# Reshaping a minibinder for a SnoaL-like protein

The starting design is a 63-residue minibinder that sets a helix and two strands against its target, a SnoaL-like domain-containing protein from Actinomycetes.

Target sequence: MPRTPQAVFADHGNRLGTGNLDLISQNYTEDAVLITPEGVLRGRQGVKDGIGRLLADLPDADWQLTPQFAGNVLFLQWTATSATHQATDGVDTFVFRDGLISAQTVRYTLTPRTA

Starting binder: MKKTPYEVASEISEKYLEEGIITIYKFSPDKKSVKLAAVEGASPELEEKIEKETKEEVKKVLQ

Co-folded model of the target and the binder:
Amino acid sequence: MPRTPQAVFADHGNRLGTGNLDLISQNYTEDAVLITPEGVLRGRQGVKDGIGRLLADLPDADWQLTPQFAGNVLFLQWTATSATHQATDGVDTFVFRDGLISAQTVRYTLTPRTA
Amino acid sequence: MKKTPYEVASEISEKYLEEGIITIYKFSPDKKSVKLAAVEGASPELEEKIEKETKEEVKKVLQ
Repeated sequence: MPRTPQAVFADHGNRLGTGNLDLISQNYTEDAVLITPEGVLRGRQGVKDGIGRLLADLPDADWQLTPQFAGNVLFLQWTATSATHQATDGVDTFVFRDGLISAQTVRYTLTPRTA
Repeated sequence: MKKTPYEVASEISEKYLEEGIITIYKFSPDKKSVKLAAVEGASPELEEKIEKETKEEVKKVLQ
């Protein structure tokens, strides 16, 4: 049986915490797309490129997540705070297929922190 | 072979997911400390219990 969207999302979040891009990308379909304001990143390599950028923007961040599931779709609001930068307006959509992520949009504004 | 802190937290996350509770963890850069980054489907009291349980189990594998 394929994993539920909830199970995939929880696993995705926990894999993000490791910073291991190979592990993270394995939760995506081979034909997955990651859609950003800068363009579309395709396949597991595209996912690694895009998530790698996110993790470099917000290293070791403290996250807050507010998921809303509807069938095979997740609307995720998030914030992240690192030592130097923050994103307070994070929004993703995830689409799940066969117990994996088949599509994701991601948008956030990276701003410096004032200590 | 001994489990990593990530594997321990993931197992606990899977356990609570079977009860309809989503848990997502954040680890310190040295991977020795863990905290909940997100919880859905649990009361504040249960959130605290889950986090304490996870911290204790992570400590055990770090000895």

All the structures and binding changes here are computed by a model, and none is measured.

On the binder's first helix, Y6 lies against target N14, R15, T18 and L23, S13 hydrogen-bonds to target N14, and L17 meets target Q6 and A7. The binder's first strand presents I22 to target Q6 and F69, and I24 to target F9, A10 and G13. Farther along, binder K26 and P29 reach the acidic region around target D60 and D62. From the second strand, binder A38 and E40 rest on target L65 and P67, respectively.

Each design below mutates the best binder so far, called the incumbent, and is compared with it.

## 1. What does P29R do in the loop after the first strand?

Prediction: The design is predicted to bind more weakly. Binder P29 rests on target D60, and with arginine there the model cannot place the binder reliably. A positive charge near an aspartate looks appealing, but proline's rigid ring may matter more by holding the loop in shape.

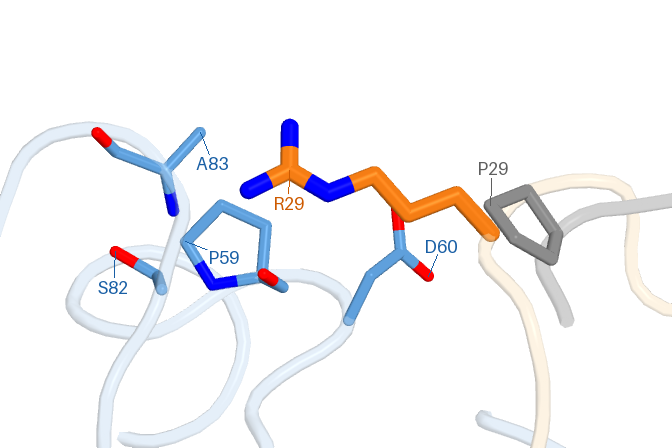
P29R laid onto the earlier pose near target P59, D60, S82 and A83, with the old side chain gray, the new one orange and target residues blue. Here and below, any dashes link polar atoms that lie close in one sampled model; the text counts only contacts that most of the models share.

## 2. How does L17V affect the first helix's fit?

Prediction: Predicted affinity rises sharply, and this design becomes the incumbent. Valine touches target Q6 and A7 just as leucine does, while binder K26 loses its contact with target A61. A shorter hydrophobic side chain may let the helix sit more comfortably, though the contacts do not explain so large a gain.

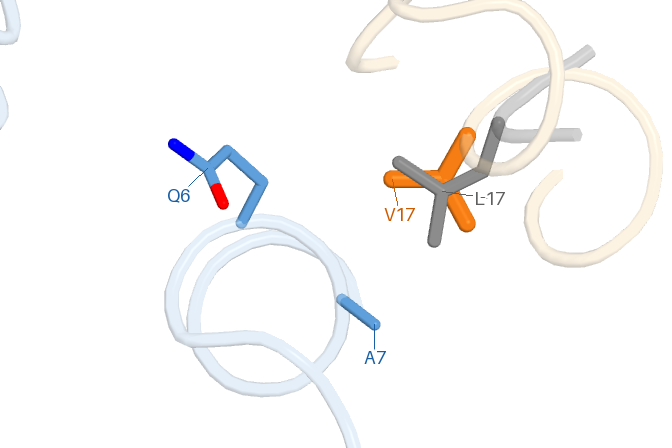
L17V beside target Q6 and A7.

## 3. What follows from I24L in the first strand?

Prediction: The mutation is predicted to diminish binding greatly. Binder I24 fits against target F9, A10 and G13, whereas the leucine design has no dependable bound arrangement. The two residues are the same size, so shape is the likely issue: isoleucine branches at the beta carbon, next to the backbone, which tends to suit strands.

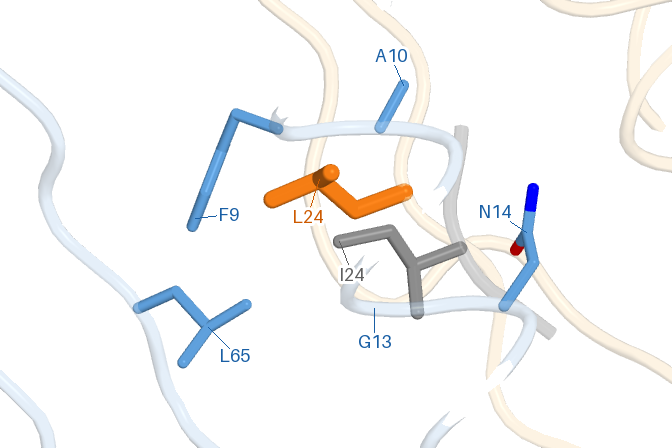
I24L among target F9, A10, G13, N14 and L65.

## 4. How do S13A and V17A play out on the first helix?

Prediction: Predicted affinity falls steeply. In the incumbent, S13 hydrogen-bonds to target N14 and V17 covers target Q6 and A7. With both trimmed to alanine, the binder's placement becomes uncertain. The missing hydroxyl, the smaller hydrophobic surface or both could be responsible.

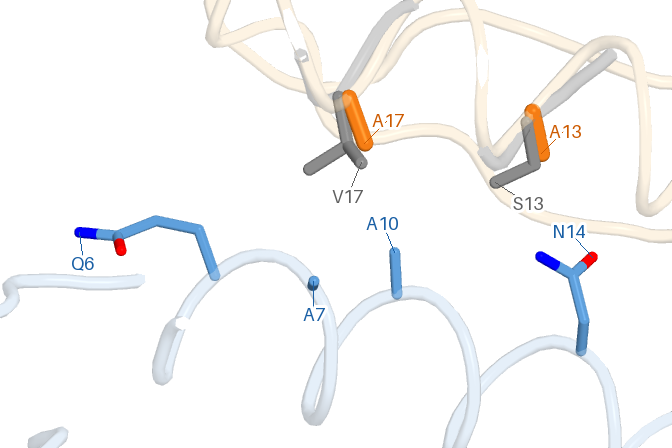
S13A and V17A laid onto the earlier pose, with target Q6, A7, A10 and N14.

## 5. What does E40M change on the second strand?

Prediction: The mutation is predicted to be harmless, leaving binding about the same, and the incumbent stays. Methionine lies on target P67 as glutamate does, and binder K26 stops packing against target D60. The negative charge at binder position 40 appears dispensable.

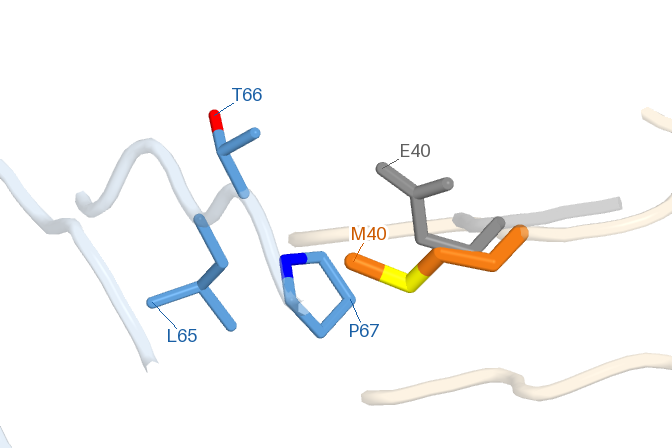
E40M next to target L65, T66 and P67.

## 6. How does the first strand respond to T23Q?

Prediction: This design is predicted to bind far more weakly. Binder T23 hydrogen-bonds through its backbone to target N14. Glutamine could in principle do the same, yet the model finds no convincing way to dock the design. Threonine's beta branch may help keep the strand in the shape that this bond requires.

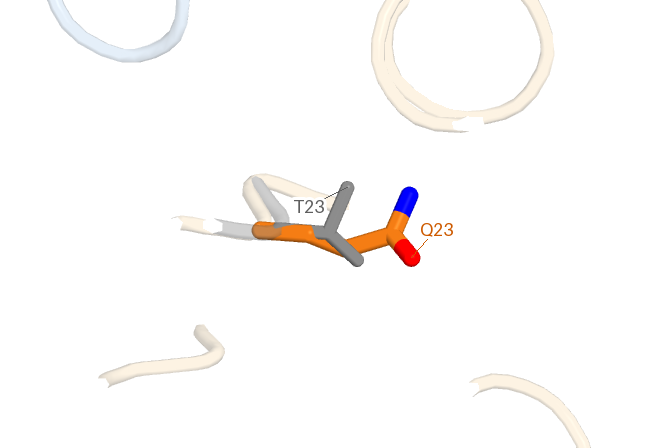
T23Q, with no target residue close enough to be drawn.

## 7. What happens when S13D on the helix joins I24F on the first strand?

Prediction: The pair is predicted to be very harmful to binding. Aspartate preserves serine's hydrogen bond to target N14. Phenylalanine keeps target F9 and G13, leaves A10 and reaches W63 and L65. Binder Y6 also gains hydrogen bonds to target D11 and R15.

Against that, binder T23 loses its backbone bond to target N14, binder I22 leaves target Q6, and binder K35 loses a salt bridge to target D62. The bulky ring may displace the strand, but its effect cannot be separated from the aspartate's.

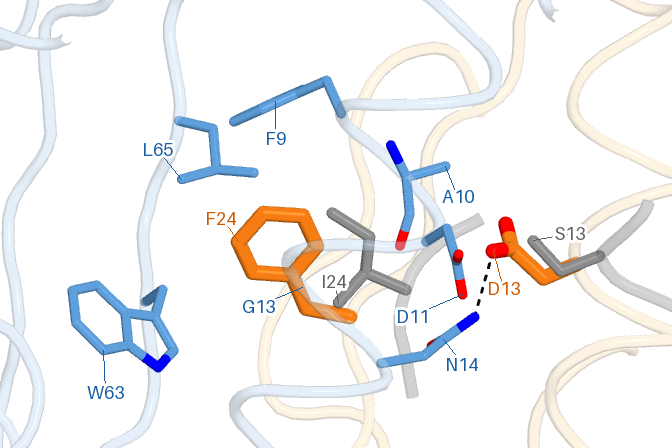
S13D and I24F with target F9, A10, D11, G13, N14, W63 and L65.

## 8. What comes of Y6Q on the helix with I22W on the first strand?

Prediction: Predicted affinity decreases greatly. The incumbent's Y6 lies across target N14, T18 and L23, and its I22 nestles among target Q6, F9, A10 and F69. The new design yields no trustworthy complex. Glutamine gives up an aromatic surface and tryptophan may crowd its site, so either could be at fault.

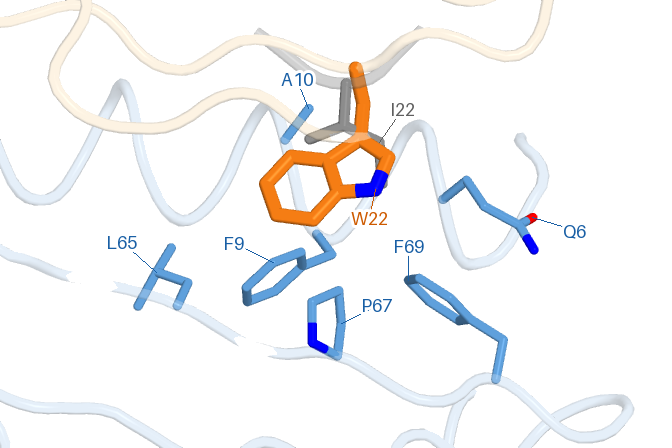
I22W facing target Q6, F9, A10, L65, P67 and F69.

## 9. What is the effect of Y25F, which removes a hydroxyl from the first strand?

Prediction: The mutation is predicted to diminish binding. Phenylalanine retains the backbone hydrogen bond to target N14, but the one from binder T23 disappears. New contacts form from binder Y6, F27 and K31 to target D11, G17 and T18, respectively, and apparently do not compensate. The contacts leave the hydroxyl's own role unexplained.

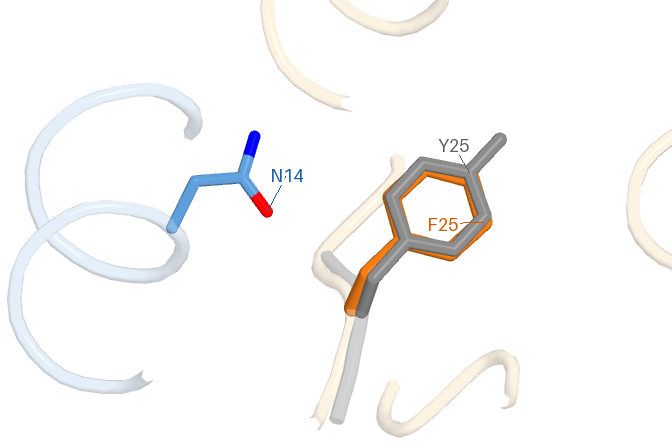
Y25F beside target N14.

## 10. How does Y6V fare on the first helix?

Prediction: Predicted affinity falls. Where tyrosine spans target N14, T18 and L23, valine only grazes T18. It is hydrophobic, but probably too short to cover this patch.

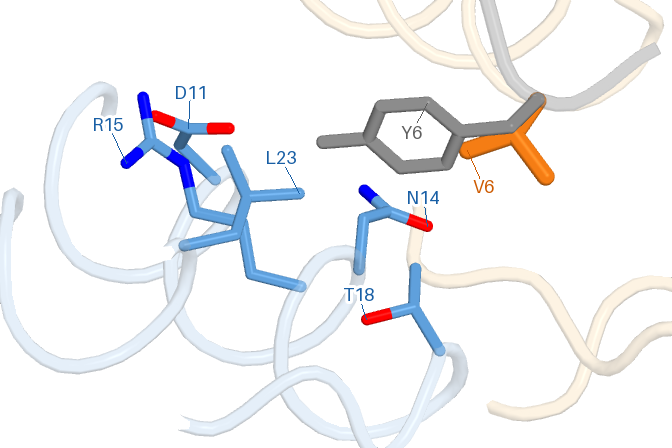
Y6V opposite target D11, N14, R15, T18 and L23.

## 11. What does E40V do on the second strand?

Prediction: The design is predicted to bind more tightly and becomes the incumbent, carrying L17V and E40V. Valine keeps glutamate's contact with target P67 and adds target L65. Elsewhere, binder F27 settles on target G17 and T18, and binder K31 hydrogen-bonds to the backbone of target T18, while binder I22 leaves target Q6.

Since methionine makes little difference here, the benefit probably comes from valine's compact, branched shape more than from removing the charge.

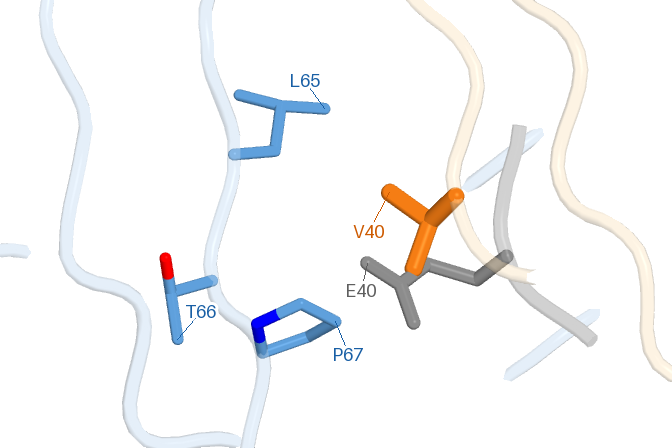
E40V alongside target L65, T66 and P67.

## 12. How does K26T alter the first strand's interactions?

Prediction: The mutation is predicted to be harmful to binding. Binder K26 forms salt bridges with target D60 and D62 and hydrogen-bonds to the D60 backbone. Threonine merely brushes target G17 and A61. This acidic patch seems to call for lysine's reach and positive charge.

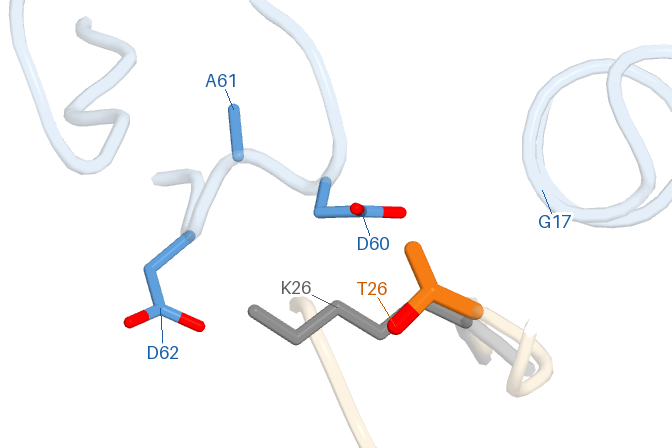
K26T near target G17, D60, A61 and D62.

## 13. What follows from A37V in the second strand?

Prediction: Predicted affinity decreases. Binder A37 shares a backbone-to-backbone hydrogen bond with target W63, whereas valine makes only glancing contact with target D62 and W63. Binder A38 and V40 also lose their contacts with target W63 and L65, respectively. Valine usually suits strands, but its branch may hold the two backbones apart here.

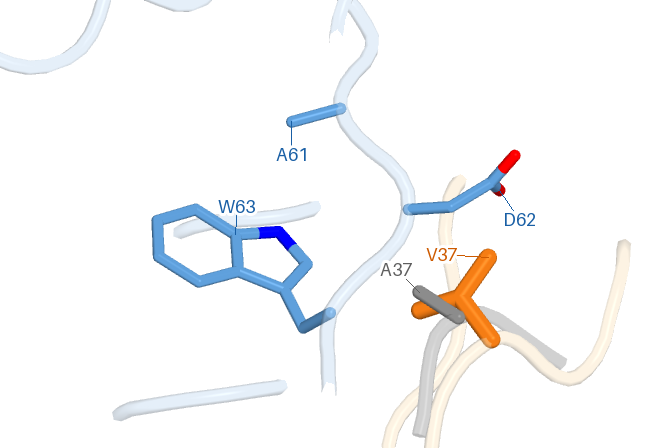
A37V by target A61, D62 and W63.

## 14. How do I22M and Y25Q act together on the first strand?

Prediction: The design is predicted to bind much more weakly. Methionine keeps isoleucine's contacts with target F9, A10 and F69, and glutamine holds the backbone bond to target N14 while adding a side-chain bond to it.

The losses lie nearby: binder T23's backbone bond to target N14, binder K26's salt bridge to target D60, and binder F27's contact with target G17. One or both mutations may shift the strand.

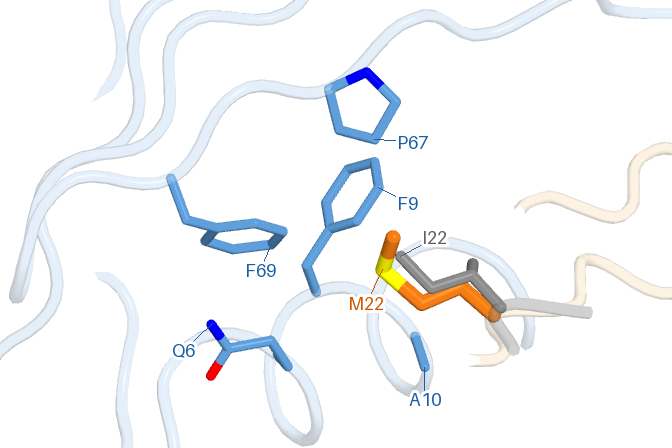
I22M amid target Q6, F9, A10, P67 and F69.

## 15. What happens with Y6E on the helix and L36V on the second strand?

Prediction: Together they are predicted to diminish binding severely. Binder Y6 covers target N14, R15, T18 and L23, while binder L36 only skims target D62. Neither replacement keeps a consistent contact. Binder F27 also leaves target G17 and T18, and binder A37 loses its bond to target W63. Given Y6V, losing the ring is a plausible cause, though L36V may contribute.

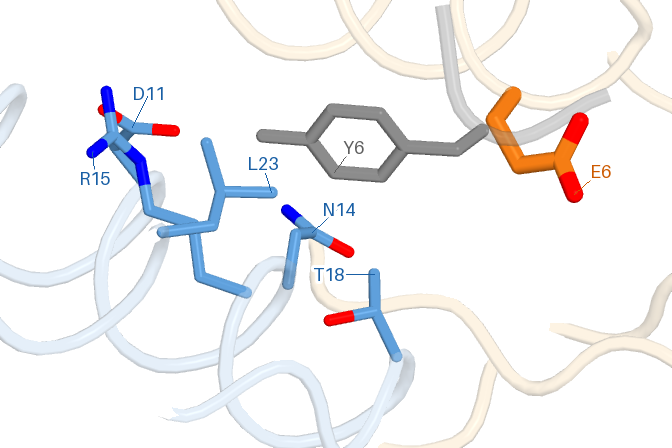
Y6E across from target D11, N14, R15, T18 and L23.

## 16. How does the first strand take Y25L?

Prediction: Predicted affinity falls a long way. Leucine preserves the backbone bond to target N14 and packs against that residue too. However, binder Y6 slips off target R15 and L23, and binder T23 loses its backbone bond to target N14. That bond vanishes in each design that replaces Y25, suggesting that the tyrosine helps position the strand.

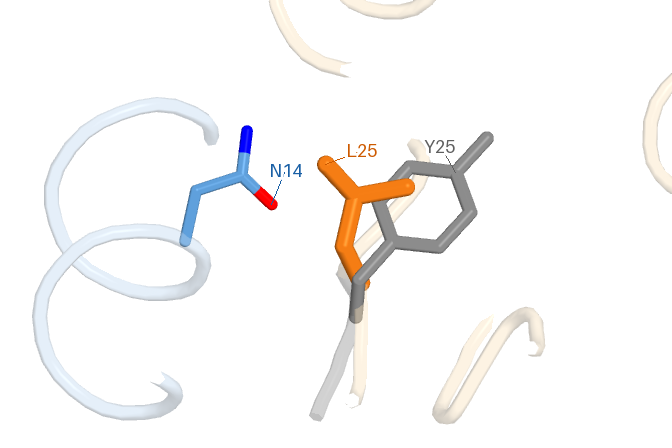
Y25L next to target N14.

## 17. What comes of S13H on the helix with A37Y on the second strand?

Prediction: The combination is predicted to be very harmful to binding. The incumbent's S13 hydrogen-bonds to target N14, and its A37 pairs with the backbone of target W63. With rings replacing both small side chains, the model cannot settle on a binding mode. Crowding at either site is a reasonable guess.

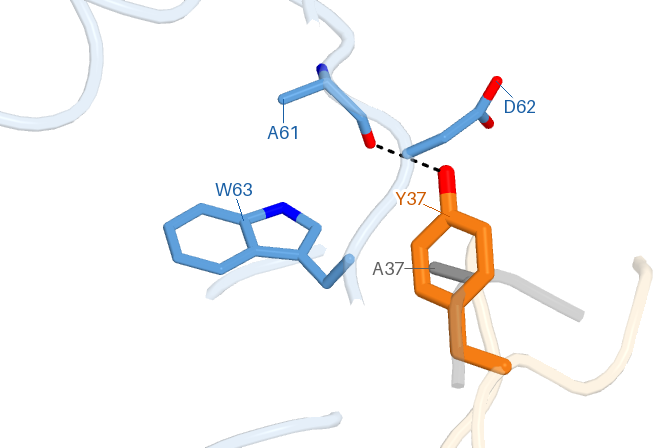
A37Y near target A61, D62 and W63.

## 18. What do T23V and A37N do across the two strands?

Prediction: The pair is predicted to boost binding, and this design becomes the incumbent. Valine, beta-branched like threonine, keeps the backbone bond to target N14. In place of alanine's backbone pairing with target W63, asparagine hydrogen-bonds to the backbones of target A61 and W63.

Binder F27 gains a backbone bond to target G17. Meanwhile, binder Y6 and K26 stop packing against target R15 and D60, respectively, and binder K31 loses its hydrogen bond to target T18. Asparagine's amide is well suited to exposed backbone, but neither mutation is tested alone, so the credit cannot be assigned.

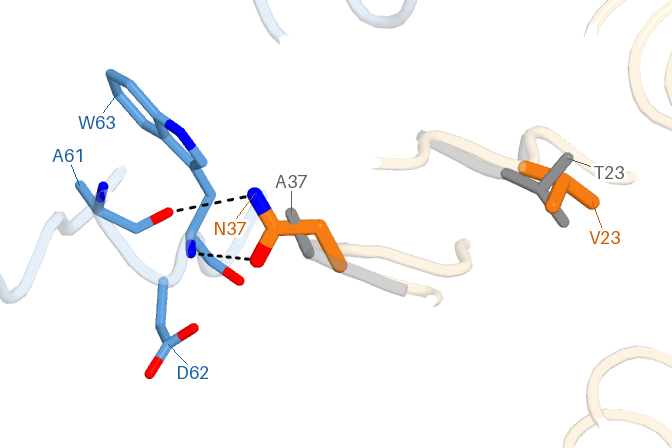
T23V and A37N, with target A61, D62 and W63.

## What this target wants from a binder

The best design overall is design 18, which carries L17V, T23V, A37N and E40V. It is predicted to bind far more tightly than the starting design, and its interface is modelled with confidence.

Final binder: MKKTPYEVASEISEKYVEEGIIVIYKFSPDKKSVKLNAVVGASPELEEKIEKETKEEVKKVLQ

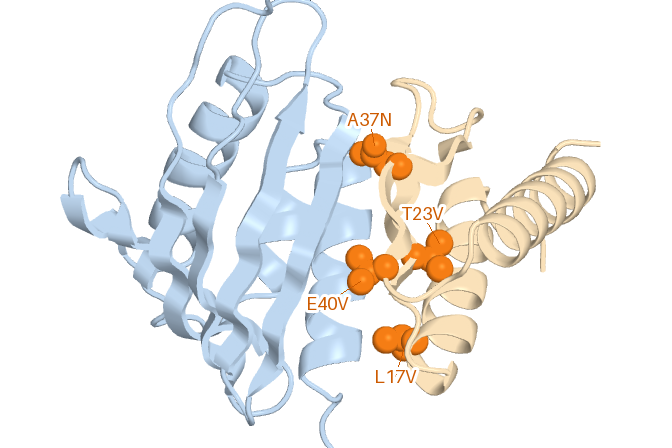
The final complex, with the target pale blue, the binder pale orange and side chains that differ from the start as orange spheres.

The predictions favor a binder organized around target N14, which hydrogen-bonds with binder S13 and the backbones of V23 and Y25. This arrangement seems best served by a beta-branched residue at binder position 23 and tyrosine at 25. Serine is the safest choice at 13, although its replacements appear only alongside other mutations.

For packing, the predictions favor a broad aromatic side chain at binder position 6 and compact, branched ones elsewhere: V17 against target Q6 and A7, I22 against target F9, A10 and F69, I24 over target G13, and V40 on target L65 and P67. At the polar edge, they favor a long, positive K26 for target D60 and D62 and, in company with V23, N37 for the backbone of target A61 and W63.

The changes to avoid, by these predictions, are shortening binder Y6 or K26, replacing P29 with arginine, and putting valine at 37. Designs with large rings at binder positions 13, 22, 24 or 37 also fare poorly, though each carries a second mutation. Even conservative swaps such as I24L and Y25F lower predicted affinity, so this surface appears to reward exact shape and a well-placed backbone over added bulk.